Scientist: The site poses a mixed chemical problem: a helix with acidic and greasy side chains, beside strands and loops carrying both charges. How does a nanobody cover the greasy parts while satisfying the polar ones? The target is a glutaredoxin domain-containing protein from Flavobacteriales, possibly just one domain of it.

The target sequence is MKIKIYGADWCIDCLNLKNYLESKNIRYEYIIITNNKEASDFVQEINNGKKIIPTIDIEGKVYANPNINELNKILKLN

The starting nanobody is QVQLVESGGGSVQAGGSLRLSCAASGRTSSIFAMAWFRQAPGKERENVAVIFKSGRVTYYAESVKGRFTISRDNAKNTVYLQMNSLKPEDTAVYYCAARTERGTGFLEPEDYDYWGQGTQVTVSS

A model of the two together, with the target as the first chain:
Amino acid sequence: MKIKIYGADWCIDCLNLKNYLESKNIRYEYIIITNNKEASDFVQEINNGKKIIPTIDIEGKVYANPNINELNKILKLN
Amino acid sequence: QVQLVESGGGSVQAGGSLRLSCAASGRTSSIFAMAWFRQAPGKERENVAVIFKSGRVTYYAESVKGRFTISRDNAKNTVYLQMNSLKPEDTAVYYCAARTERGTGFLEPEDYDYWGQGTQVTVSS
């Protein structure tokens, strides 16, 4: 399962997402958008111009700051 | 409310190039993303490339990276697929697709609202 998280080091919701996935032993690529124009453009493009972080890409499906219940459904977790 | 018409398909020898065009008409200001898909005989329709509204963000299937380039001309409401270094396995019907509704995916046929009729690309060895 190919998972990418677009986020920032100062972002508490991003840290919570990372910690949650790690607690489930789920691997992910973490992409910091702060000084990465390409990543920032992607996040803004799929979020109607808004830099919503965390934004998670799961196998080509993109979700803006999902809560734990949404994330469990997306990842098919109990 | 969006119509898509592909053109530029044809037959070419392996190693050759073709440029596909997809002209969009109707309510084109609502288009969020446009994509090229292809379907070879006996296979499922697969994503080839995606270009988003700004024109700055693109996505490519691994099998075509470095050989194909998607681009758009907003003044003409037209998206292009420049296909270089063509291989026999690129032989397929190529479809243009557009997405106007919000959703989470962009790589599956189900993620797209409008489709063109398709244009045949045949690459002979």

Colleague: Every structure and change in binding here is computed, not measured. Numbering runs sequentially along each chain, without an antibody scheme. Mutations are in the binder, and each mutant is compared with the parent sequence, the best design so far.

Scientist: What about lysine 53 to valine with tyrosine 59 to aspartate, both in CDR2?

Colleague: The starting design has no reliable pose, so neither has known contacts. The mutant ranks lower. It is also unplaced, leaving the cause unclear.

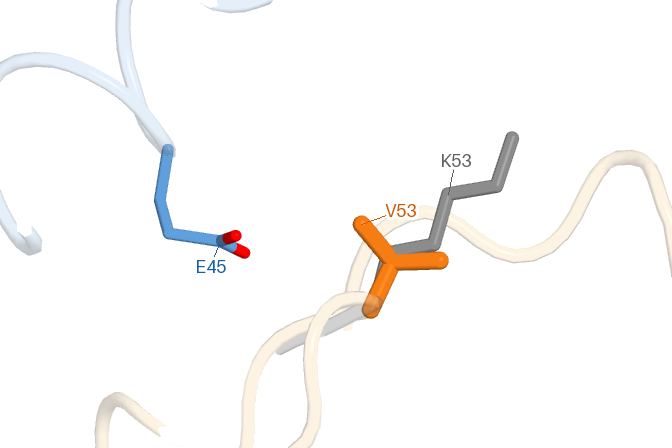
Lysine 53 to valine near target Glu45, with the old side chain gray, the new one orange and target residues blue. Throughout, dashed lines are the polar contacts of just the one model drawn; some don't hold up in repeat predictions, and the text doesn't count them.

Scientist: And arginine 102 to lysine, in CDR3?

Colleague: Arg102 has no assignable partner either. The ranking is about level. The swap keeps the positive charge, the pose stays uncertain, and the parent sequence stands.

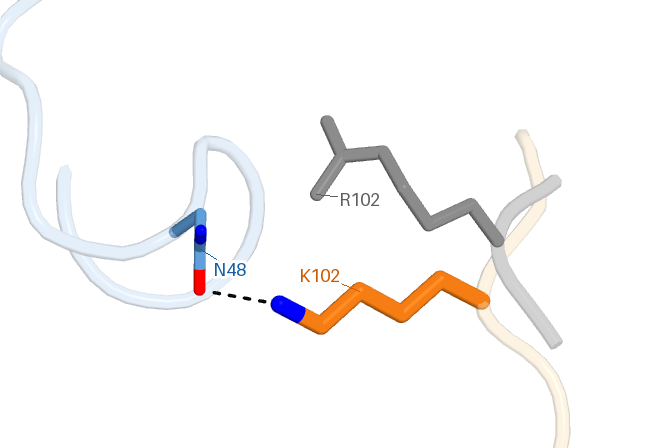
Arginine 102 to lysine near target Asn48.

Scientist: Take valine 57 to methionine with tyrosine 59 to isoleucine.

Colleague: Contacts for these CDR2 residues are likewise unknown. The pair ranks lower, again without a trustworthy pose to explain why.

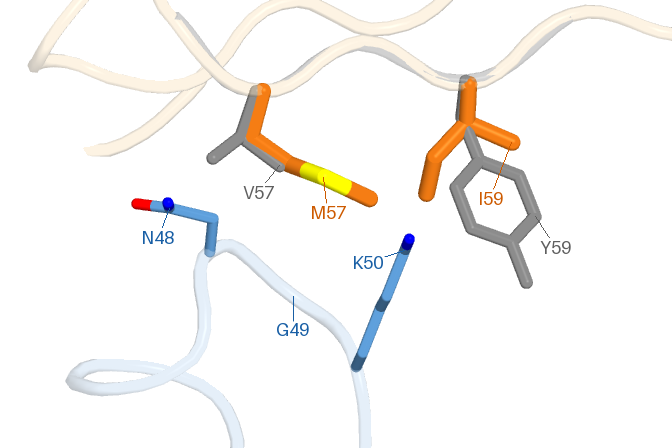
Valine 57 to methionine and tyrosine 59 to isoleucine near target Asn48, Gly49 and Lys50, with the old binder laid onto the new pose.

Scientist: How does phenylalanine 106 to tyrosine fare, in CDR3?

Colleague: Phe106 has no settled placement. This mutant ranks far higher and becomes the parent sequence. Tyr106 rests against the target's Phe42, Gly60 and Val62, hydrogen-bonds to its Asp57, and pairs backbones with Gly60. The only addition is a hydroxyl, which probably anchors the ring by giving that carboxylate a donor.

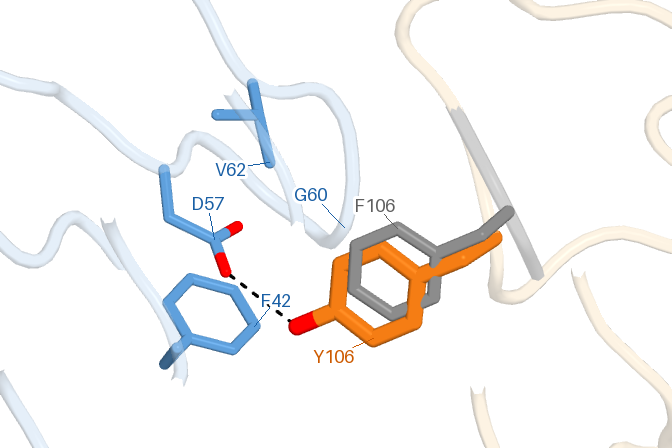
Phenylalanine 106 to tyrosine with target Phe42, Asp57, Gly60 and Val62.

Scientist: What happens with serine 54 to lysine?

Colleague: Ser54, in CDR2, hydrogen-bonds to Glu45 on the target's helix through both backbone and side chain. Lysine ranks far lower, and the pose becomes uncertain. Despite its complementary charge, it is presumably too long to reproduce that close fit.

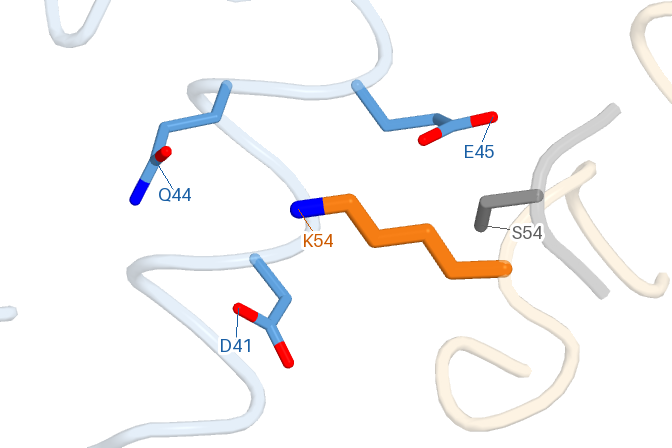
Serine 54 to lysine near target Asp41, Gln44 and Glu45.

Scientist: Suppose arginine 102 to lysine comes with threonine 104 to valine.

Colleague: In CDR3, Arg102 now touches and hydrogen-bonds to target Asn48. Thr104 lies against target Val62 and Tyr63, pairing backbones with Val62. Together the mutations rank higher, and both carry forward. Lys102 has no lasting contact, while Val104 keeps the backbone bond and meets Lys61 and Tyr63. A methyl replacing a hydroxyl may suit their hydrocarbon surfaces, but neither mutation is isolated in this background.

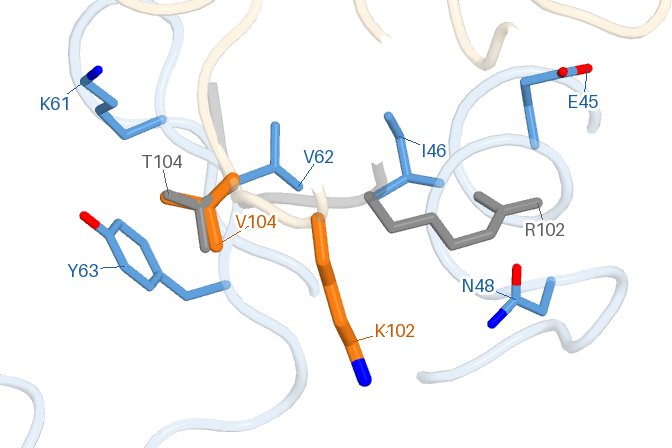
Threonine 104 to valine and arginine 102 to lysine with target Glu45, Ile46, Asn48, Lys61, Val62 and Tyr63.

Scientist: What of glycine 105 to glutamate?

Colleague: This CDR3 glycine only grazes the target's Gly60 and Lys61. The mutant ranks far lower, with no dependable pose. Sitting between two residues that pair with the target's backbone, glycine may allow a close approach or an unusual bend.

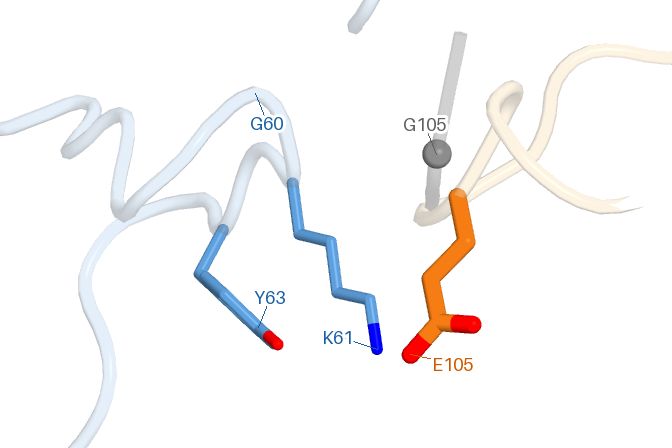
Glycine 105 to glutamate near target Gly60, Lys61 and Tyr63.

Scientist: In CDR1, what does alanine 33 to leucine do?

Colleague: Ala33 has no persistent target contact. The rank is essentially unchanged, so alanine stays. Leucine makes no steady contact either, suggesting its extra bulk adds nothing to the interface.

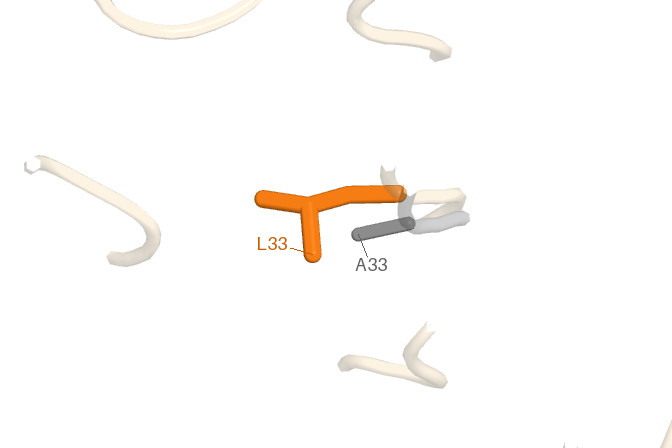
Alanine 33 to leucine, with no target residue close enough to draw.

Scientist: And tyrosine 106 to leucine?

Colleague: Tyr106 sits against target Phe42, Asp57, Gly60 and Val62, hydrogen-bonding to Asp57 and Gly60's backbone. Leucine ranks far lower. No convincing pose remains, probably because a greasy side chain alone cannot satisfy the aspartate.

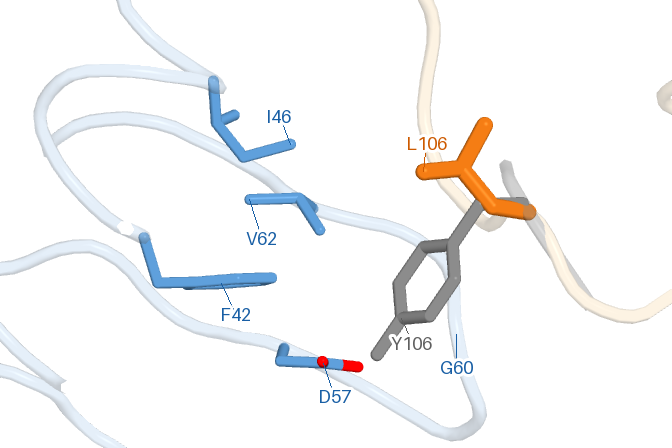
Tyrosine 106 to leucine, laid onto the earlier pose, with target Phe42, Ile46, Asp57, Gly60 and Val62.

Scientist: How about glycine 105 to lysine?

Colleague: The glycine again just brushes target Gly60 and Lys61. This one ranks far lower and cannot be placed reliably. Since both charges fare alike, crowding or backbone geometry is a likelier cause than charge sign.

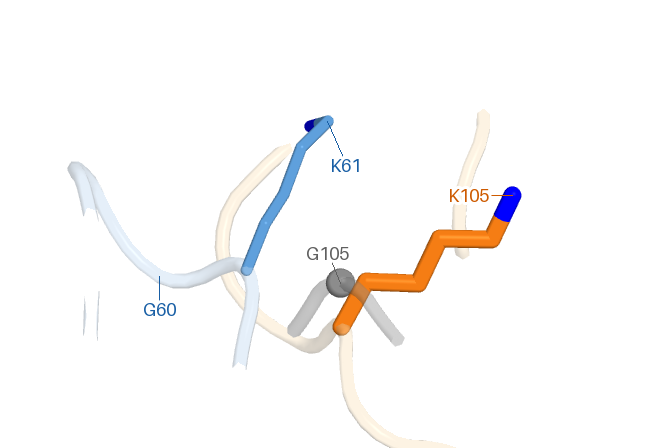
Glycine 105 to lysine near target Gly60 and Lys61.

Scientist: What comes of leucine 107 to alanine?

Colleague: Leu107, in CDR3, covers the target's Gly60. Shortening it ranks far lower. Alanine scarcely reaches that glycine, whose lack of a side chain exposes backbone that a larger nonpolar group can plausibly lie against.

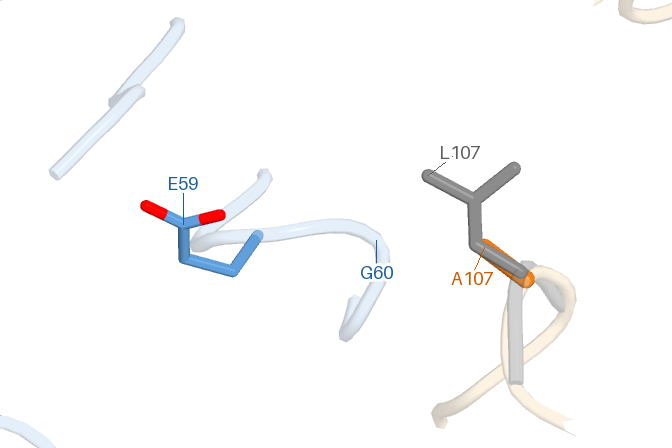
Leucine 107 to alanine near target Glu59 and Gly60.

Scientist: Consider arginine 99 to glutamine, also in CDR3.

Colleague: Arg99 makes no regular contact with the target. The mutant ranks higher and is the new parent sequence. Gln99 makes none either, but the binder's Lys102 gains a hydrogen bond to the backbone of target Ile46. The effect seems indirect, perhaps because removing a charge lets the loop settle differently.

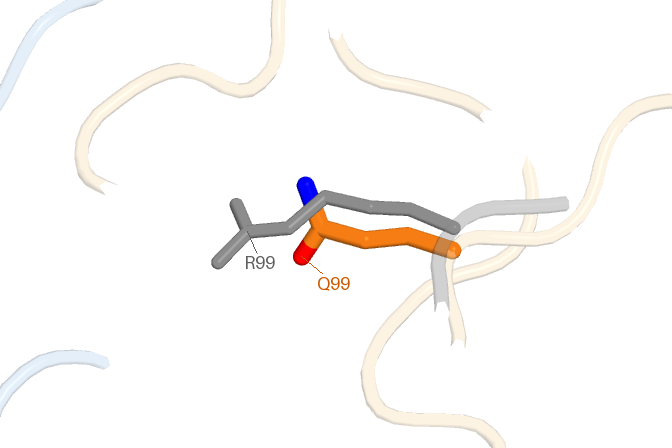
Arginine 99 to glutamine, with no target residue close enough to draw.

Scientist: What about serine 54 to threonine with aspartate 111 to asparagine?

Colleague: Ser54 hydrogen-bonds to target Glu45, and Asp111 in CDR3 forms a salt bridge with target Lys61. The combination ranks far lower. Thr54 keeps the bonds and presses against Glu45, and binder Phe32 picks up Ile46. But Asn111 loses its partner, Lys102 releases Ile46, and Val104 loses both Lys61 and its backbone bond to Val62. The missing salt bridge may loosen CDR3, or the added methyl may shift the binder; the two cannot be separated.

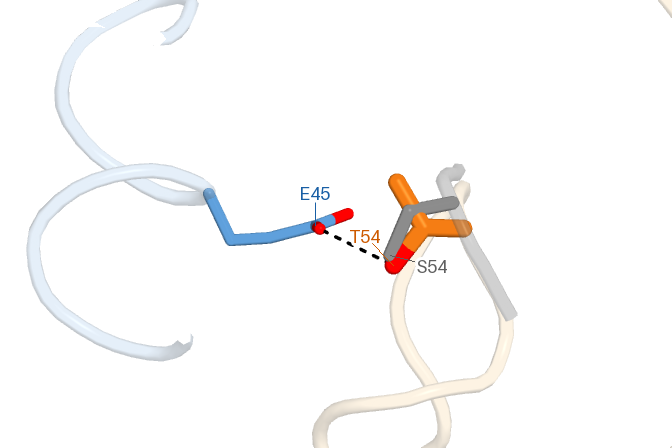
Serine 54 to threonine with target Glu45.

Scientist: And phenylalanine 52 to tryptophan, in CDR2?

Colleague: Phe52 leans on Glu45 and Ile46 of the target's helix. Tryptophan ranks higher, so it joins the parent sequence. It keeps both contacts and reaches Phe42, which the binder's Tyr106 gives up. The broader ring likely covers more of the helix's greasy face.

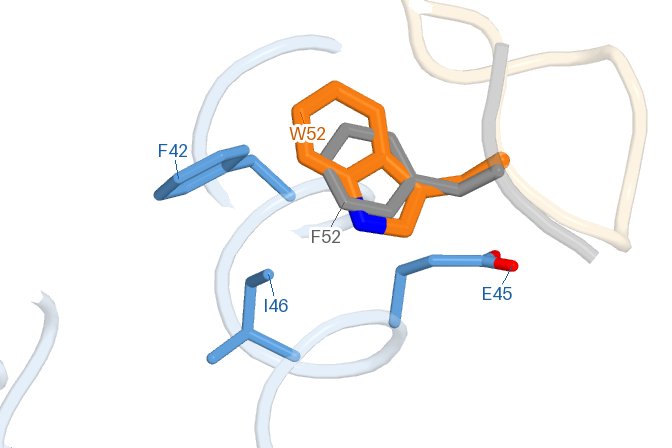
Phenylalanine 52 to tryptophan with target Phe42, Glu45 and Ile46.

Scientist: How does tyrosine 106 to arginine compare?

Colleague: Tyr106 still contacts target Asp57, Gly60 and Val62, with both its hydrogen bonds. Arginine ranks far lower, leaving the pose unresolved. It could pair with an aspartate in principle, but this spot apparently needs a donor held on a rigid ring.

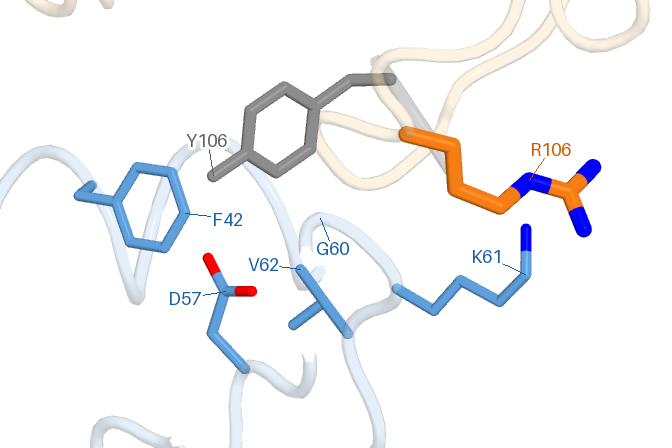
Tyrosine 106 to arginine, laid onto the earlier pose, with target Phe42, Asp57, Gly60, Lys61 and Val62.

Scientist: What does lysine 102 to leucine do?

Colleague: Lys102 donates a hydrogen bond to the backbone of target Ile46. The leucine mutant ranks lower. It rests on Asn48 instead, and its side chain has no donor, which probably matters beside carbonyls at the end of a helix.

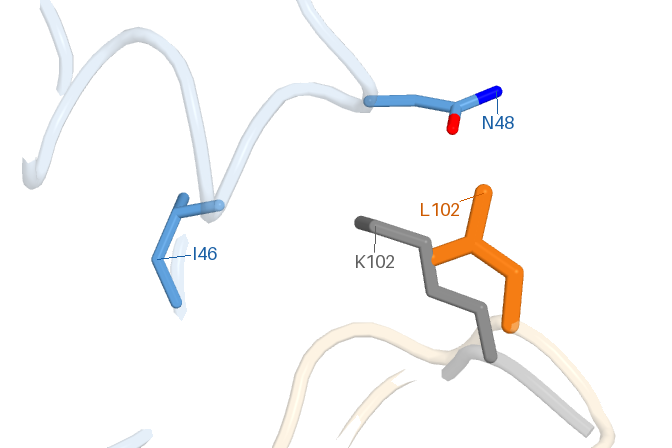
Lysine 102 to leucine near target Ile46 and Asn48.

Scientist: And valine 104 to tryptophan?

Colleague: Val104 nestles against target Lys61 and Tyr63 and pairs backbones with Val62. The substitution ranks lower. Trp104 keeps the backbone bond but lies against Ile46 and Val62 instead, suggesting the ring is too large for valine's place along the strand.

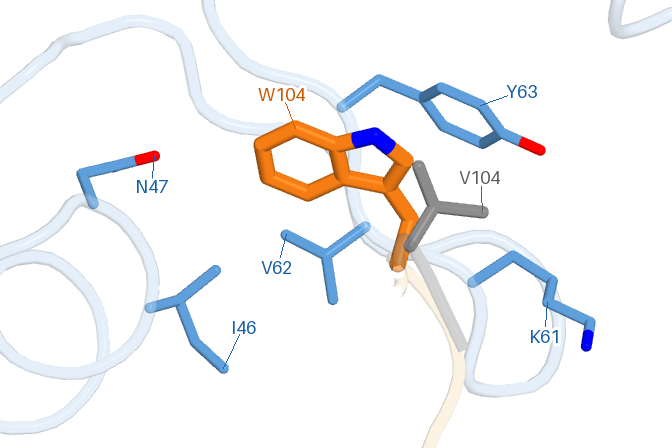
Valine 104 to tryptophan with target Ile46, Asn47, Lys61, Val62 and Tyr63.

Scientist: Where does tyrosine 106 to phenylalanine land?

Colleague: The tyrosine bonds to target Asp57 and Gly60 and lies on Val62. Phenylalanine ranks far lower. It retains the Gly60 backbone bond and the packing against Gly60 and Val62, but loses Asp57. That points to the hydroxyl as the decisive feature.

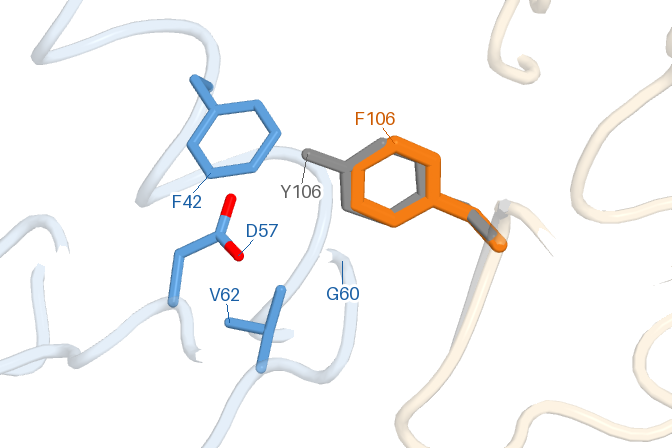
Tyrosine 106 to phenylalanine with target Phe42, Asp57, Gly60 and Val62.

Scientist: What about serine 54 to arginine?

Colleague: Ser54 holds target Glu45 through backbone and side chain. With arginine, the design ranks lower. Arg54 merely rests on Glu45, and the binder's Lys53 loses its own backbone bond to that glutamate, although Tyr106 regains Phe42. As with lysine, a long cation seems to disrupt the close hydrogen bonding.

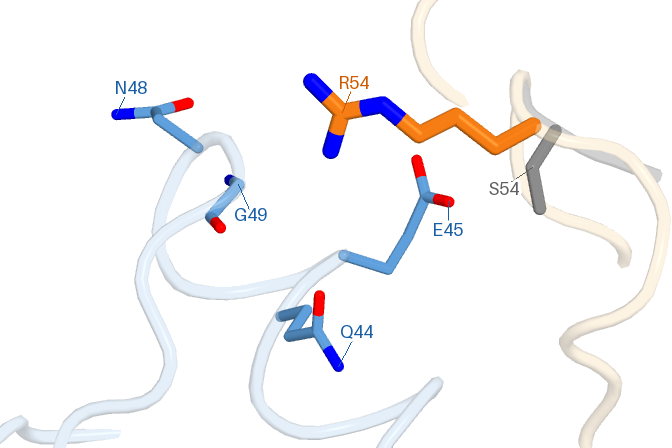
Serine 54 to arginine near target Gln44, Glu45, Asn48 and Gly49.

Scientist: Which design is best overall?

Colleague: The one combining Trp52, Gln99, Lys102, Val104 and Tyr106. It ranks far higher than the start and has a confidently predicted interface.

Its sequence is QVQLVESGGGSVQAGGSLRLSCAASGRTSSIFAMAWFRQAPGKERENVAVIWKSGRVTYYAESVKGRFTISRDNAKNTVYLQMNSLKPEDTAVYYCAAQTEKGVGYLEPEDYDYWGQGTQVTVSS

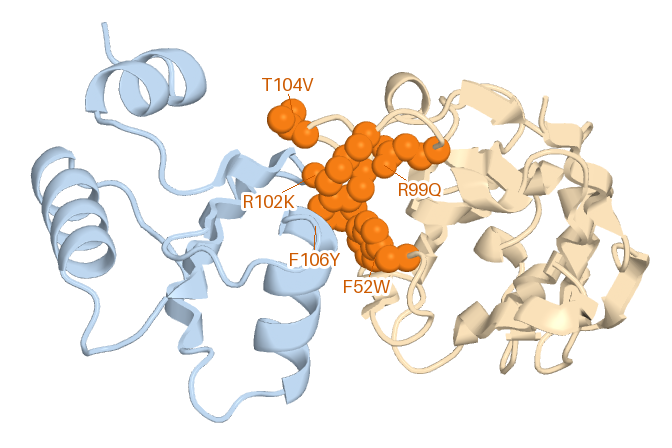
The whole final complex, with the target pale blue, the binder pale orange and side chains that differ from the start as orange spheres.

Scientist: So what does this target want from a binder?

Colleague: The predictions favor two grips. Along the strands and their connecting loop, CDR3 needs tyrosine at 106, donating to the target's Asp57, and backbone pairing with Gly60 and Val62. Around it they favor a compact side chain such as valine at 104, glycine at 105 and leucine's reach at 107. Lysine at 102 supplies a donor for target Ile46's backbone, and glutamine is preferred to arginine at 99.

On the helix, they favor a broad aromatic at binder position 52 over the target's Phe42, Glu45 and Ile46, and a small serine at 54 that joins Lys53's backbone in holding Glu45. The binder's Val57 also packs there, and its Arg56 forms a salt bridge with target Asp41 despite nearby Lys37, though neither is tested alone.

The changes to avoid are long cations at 54, tryptophan at 104, charged side chains at 105, trimming 107 to alanine and, above all, giving up the ring and hydroxyl at 106. In these models, a nearby opposite charge does not make up for a lost close fit.